A nanobody against a Lachnospiraceae stress protein

The target was a stress protein from Lachnospiraceae: MLKHIVMWNIKKEVKDVEKVKREAKEAIEGLYGKVPAIQKITFVTETLPSSNMDVAVIAEVKDEEALKAYATHPLHVEAGEKFIRPFMENRSCIDFFY

The starting nanobody, numbered sequentially along its chain, was: QVQLQESGGGLVQAGGSLRLSCAVSGSISSINVMDWYRQAPGKQRELVASLILGGITYYADSVKGRFTITRDNAKNTVYLQMNSLKPEDTAVYYCHAMKFLDEGYEDYEKYWGQGTQVTVSS

All structures and binding effects here were computed, not measured, and may be mistaken.

In the first round, the M98I and K110R variant was predicted to underperform the starting design, our template. In the binder's CDR3, Met98 had rested against target Val77, which isoleucine only grazed. Arg110 kept the lysine's salt bridge to target Glu81 and added one to Glu78, while binder Tyr108 lost contact with target Arg85. The lost packing may have outweighed the new charge pairing.

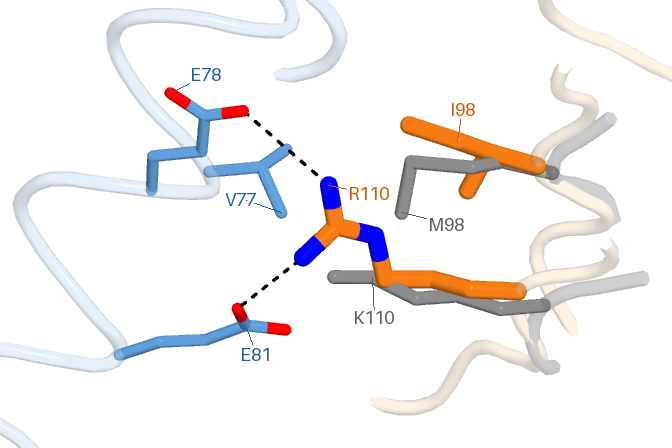
K110R and M98I near target Val77, Glu78 and Glu81, with old side chains gray, new ones orange and target residues blue. In every panel, a dashed line is a polar contact in that particular model; the discussion ignores those that don't recur across predictions.

The next variant, with D35G, Y105L, E106L and Y108V, showed essentially unchanged predicted binding, so the template stayed. Gly35 gave up a marginal contact, and Leu105 covered target Lys68, Ala71 and Thr72 as tyrosine had. Leu106 lost the salt bridges to target Arg85 and Arg91 but kept the backbone hydrogen bond to Arg85. Val108 only brushed the target. New packing by binder Val33, Leu47 and Ile52 may have compensated.

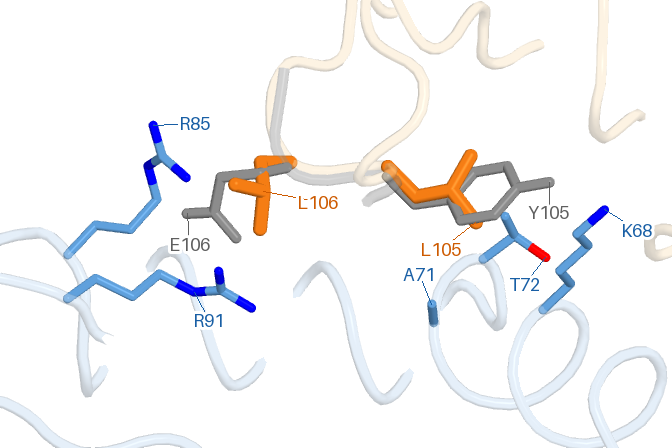
Y105L and E106L with target Lys68, Ala71, Thr72, Arg85 and Arg91.

Predicted binding after S50M and F100N was far weaker. In the template, CDR2's Ser50 sat against target Pro74 and CDR3's Phe100 against target Thr72. The variant could not be placed reliably, so crowding by methionine and the loss of a hydrophobic ring were both only possible explanations.

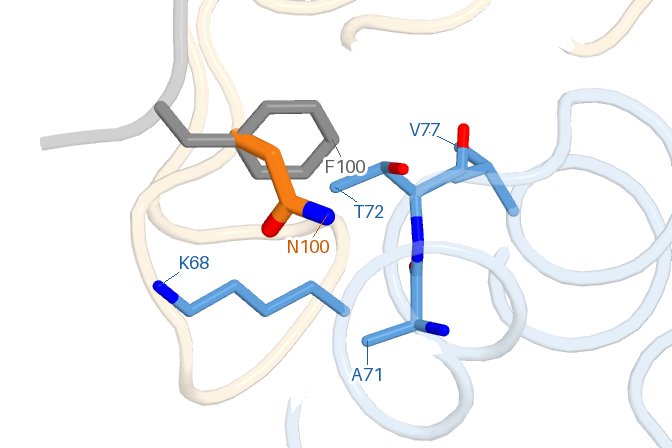
F100N, laid onto the template's pose, with target Lys68, Ala71, Thr72 and Val77.

With S50R, Y58F, E106S and Y108L, the binder's modelled hold on the target loosened greatly. Again no trustworthy arrangement emerged. The substitutions put a long, charged side chain where serine had met target Pro74, removed the hydroxyl from a ring lying on target His73 and Leu75, and stripped the groups that had bonded to target Glu81, Arg85 and Arg91. No single one could be blamed.

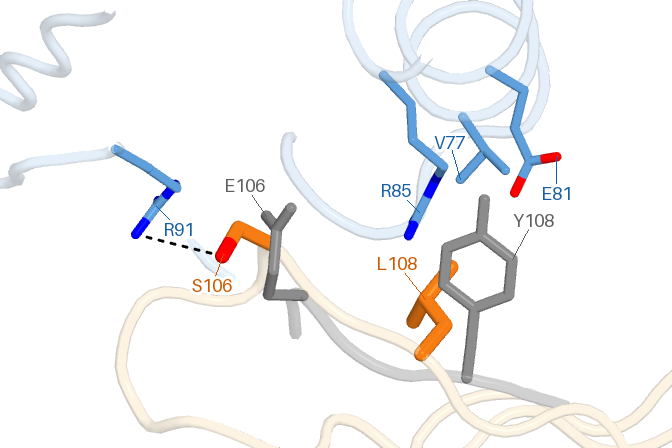
Y108L and E106S with target Val77, Glu81, Arg85 and Arg91.

Introducing G54Y, Y58L, F100Y and Y108W was predicted to lower binding sharply. Binder Gly54 had just skimmed target Glu65, and the other positions had all supplied aromatic packing. Larger rings may have been hard to accommodate, but the complex was too uncertain to tell.

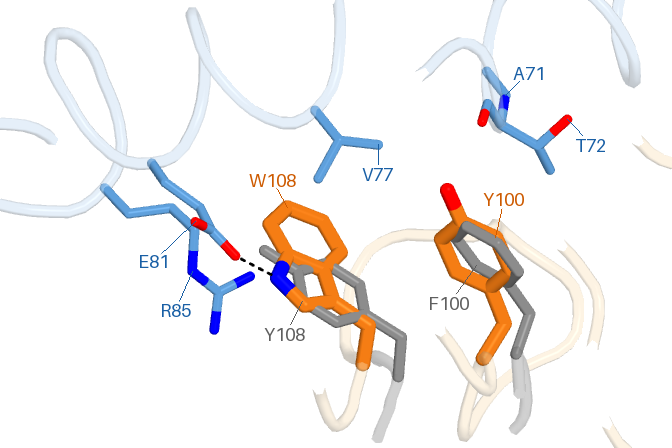
Y108W and F100Y with target Ala71, Thr72, Val77, Glu81 and Arg85.

What F100Y produced on its own was nearly unaltered predicted binding. Tyrosine lay on target Thr72 as phenylalanine had, although binder Val33, Tyr37 and Met98 each lost a contact. The hydroxyl seemed tolerated without being useful, and we kept the template.

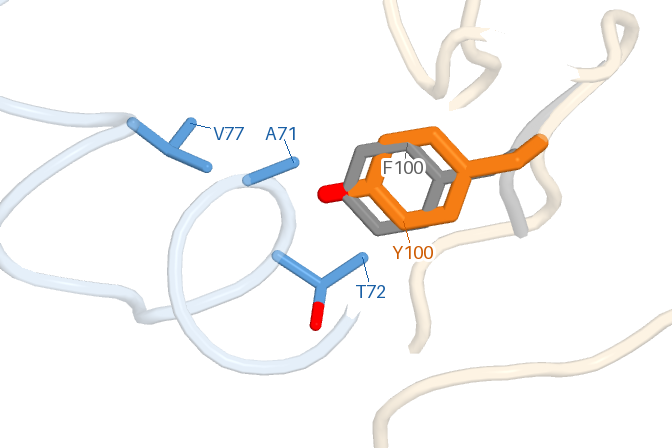
F100Y with target Ala71, Thr72 and Val77.

The L53R variant's predicted binding roughly paralleled the template's, and it was not adopted. CDR2's Leu53 had leaned on target Lys68, whereas arginine found no lasting partner. That contact apparently contributed little.

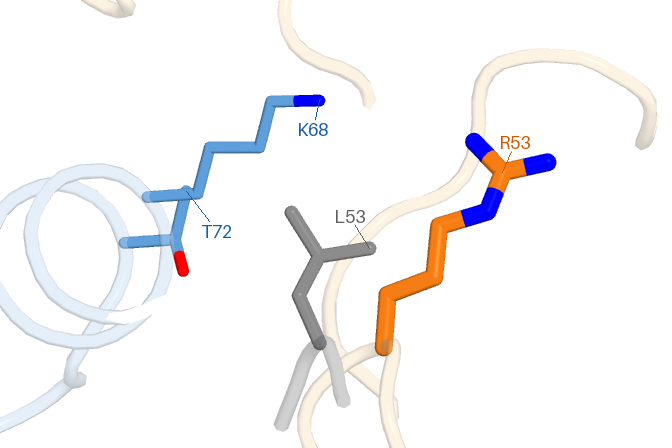
L53R with target Lys68 and Thr72.

The Y58A and Y108K variant showed much poorer predicted binding. Ala58 lost target Leu75 and scarcely reached His73. Lys108 still lay along target Val77 and formed a salt bridge with Glu81, but it brought a positive charge close to target Arg85, and the whole binder shifted. Lost packing and charge repulsion could both have contributed.

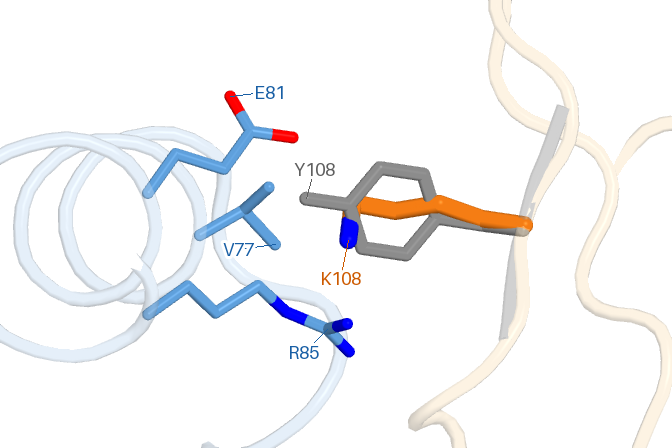
Y108K with target Val77, Glu81 and Arg85.

Binding after V33R and E106Y was predicted to be stronger, and this variant became the template. In CDR1, Val33 had simply touched target Thr72. Arginine instead hydrogen-bonded to that residue's backbone and lay against Pro74, which binder Tyr58 now also reached. Tyr106 gave up glutamate's salt bridges, kept the backbone hydrogen bond to target Arg85, and packed against both Arg85 and Arg91. Aromatic rings often sit well against arginine, but the credit belonged to the pair of substitutions.

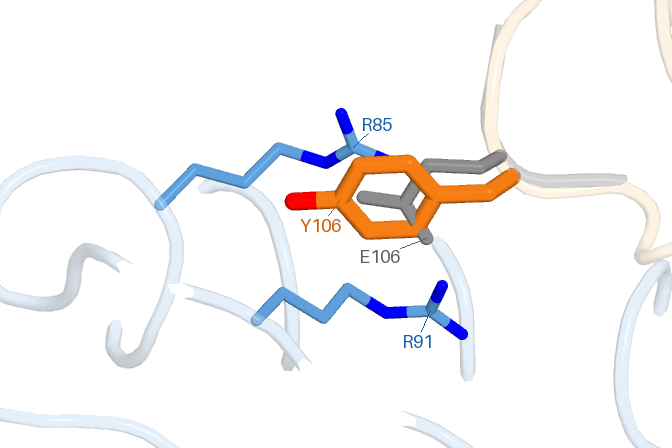
E106Y with target Arg85 and Arg91.

With F100S, the predicted hold loosened. Serine failed to keep phenylalanine's contact with target Thr72, and although binder Asn32 and Met98 picked up that residue, they apparently could not replace a large hydrophobic side chain.

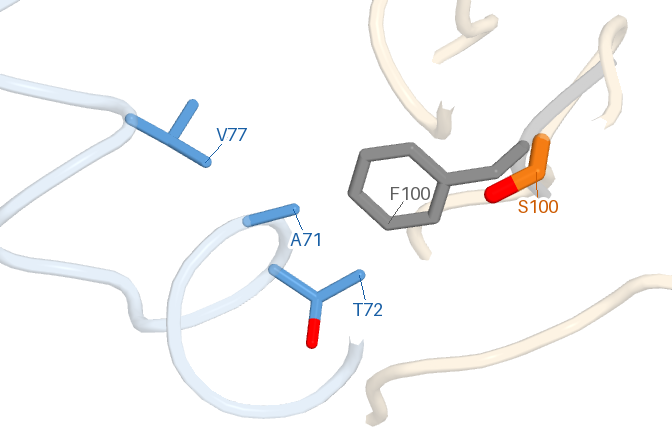
F100S with target Ala71, Thr72 and Val77.

Introducing Y108F was predicted to lower binding steeply. Binder Tyr108 had spanned target Val77, Glu81 and Arg85, with a hydrogen bond to Glu81, while phenylalanine made no stable contact. Despite some new packing elsewhere, binder Tyr105 left target Lys68 and Thr72, and Tyr106 lost its backbone bond. The hydroxyl may have held this ring, and the loop, in place. Yet valine had been tolerated here alongside other substitutions, so that hydrogen bond was not needed in every context.

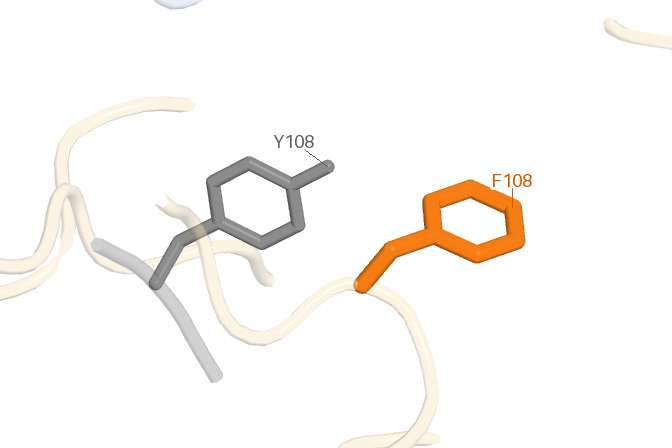
Y108F, with the old binder laid onto the new pose and no target residue near enough to draw.

What G55V produced was tighter predicted binding, and it was carried into the template. Neither glycine nor valine at this CDR2 position made lasting contact with the target, so the contacts did not explain the gain.

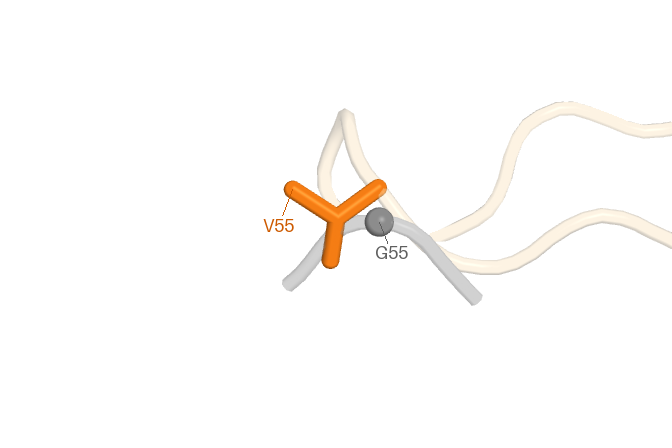
G55V, with no target residue near enough to draw.

The F100L variant's predicted binding about matched the template's, which stayed. Leucine kept the contact with target Thr72 and added Lys68. Binder Met98 also reached Thr72, while Tyr105 traded it for target Leu67. Position 100 thus seemed to need hydrophobic bulk, though not necessarily a ring.

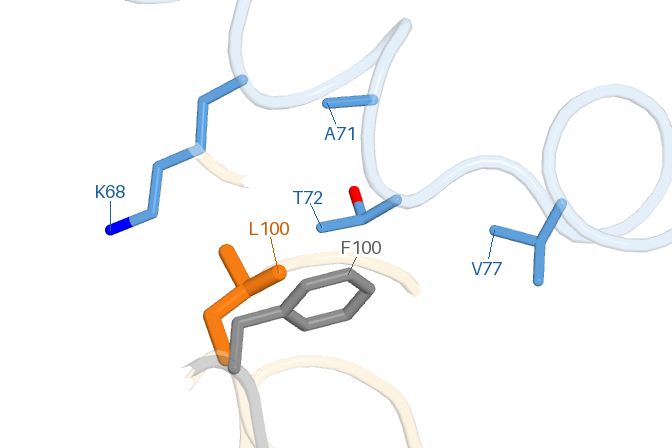
F100L with target Lys68, Ala71, Thr72 and Val77.

The variant with N32D, M98L, F100L and G104S showed better predicted binding and became the template. In CDR1, Asn32 had lacked a steady partner, whereas aspartate formed a salt bridge with target Lys68. Leu98 preserved the packing on target Val77, Leu100 met Lys68 and Thr72, and position 104 went from grazing target Ala71 to grazing Arg91. Since F100L alone had been neutral, the salt bridge was a plausible source of the gain, though it was never tested separately.

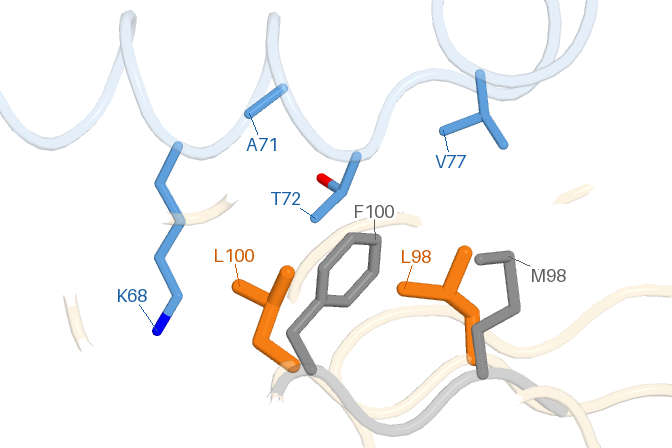
F100L and M98L with target Lys68, Ala71, Thr72 and Val77.

Predicted binding after R33V and Y106E, which restored the starting residues, was weaker. Glu106 regained its salt bridges to target Arg85 and Arg91, but Val33 lost the hydrogen bond to the backbone of target Thr72, and both it and binder Tyr58 lost target Pro74. This supported keeping Arg33 and Tyr106, without showing which mattered more.

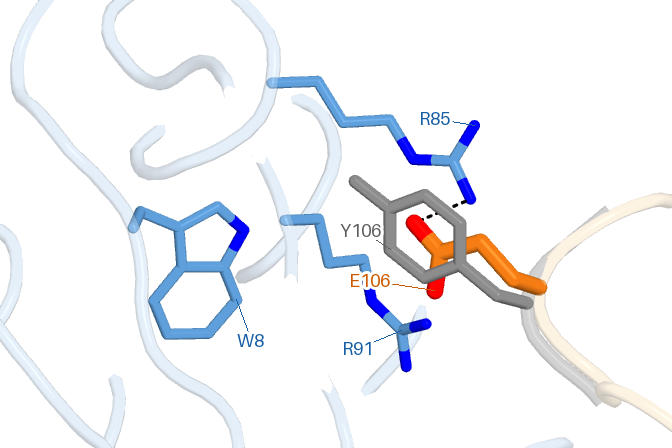
Y106E with target Trp8, Arg85 and Arg91.

With S50N, L53S, L100R and K110R, the modelled hold loosened drastically. In the template, these positions had met target Pro74, Lys68, Ala69, Thr72 and Glu81. Asparagine might have crowded the proline, and Arg100 might have been repelled by Lys68, but with no dependable structure these remained guesses.

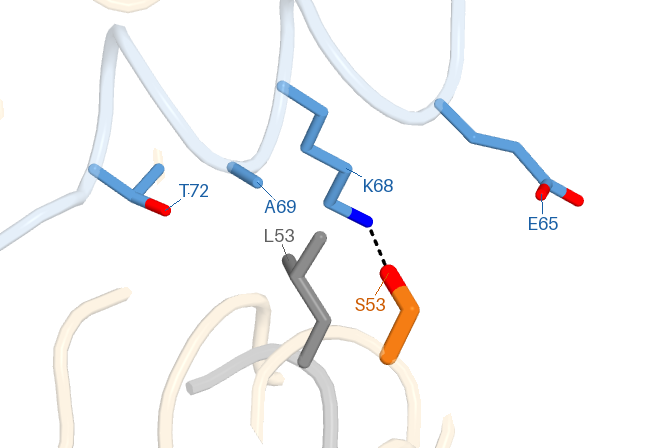
L53S with target Glu65, Lys68, Ala69 and Thr72.

The best design overall came from round fourteen and carried N32D, V33R, G55V, M98L, F100L, G104S and E106Y. It was predicted to bind far better than the start, with a confidently modelled interface.

Its sequence was: QVQLQESGGGLVQAGGSLRLSCAVSGSISSIDRMDWYRQAPGKQRELVASLILGVITYYADSVKGRFTITRDNAKNTVYLQMNSLKPEDTAVYYCHALKLLDESYYDYEKYWGQGTQVTVSS

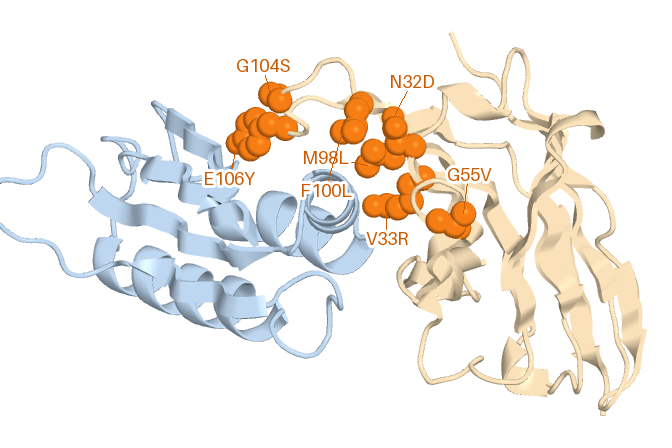
The whole final complex, with the target pale blue, the binder pale orange and side chains that differ from the start as orange spheres.

Taken together, the predictions favored a binder that covered the target's largely helical surface from Leu67 to Glu81 and reached the loop residues Arg85 and Arg91. Around target His73, Pro74 and Leu75, they favored packing by binder Leu47, Ile52 and Tyr58, with a small serine at 50. Over target Leu67, Lys68, Ala71, Thr72 and Val77, they favored sizeable hydrophobic side chains at binder positions 98, 100 and 105. The preferred polar partners were binder Asp32 for target Lys68, Arg33 for the backbone of Thr72, and Tyr108 and Lys110 for Glu81. Binder Tyr106, introduced with Arg33, lay against the two target arginines, and Val55 helped for reasons the contacts left open.

The clearest things to avoid, by these predictions, were serine at binder position 100 and phenylalanine at 108. Enlarging Ser50, replacing Tyr58 and putting a positive charge near target Arg85 also accompanied large predicted losses, though only in combination with other substitutions. Extra salt bridges were not reliably favored when they came with lost packing.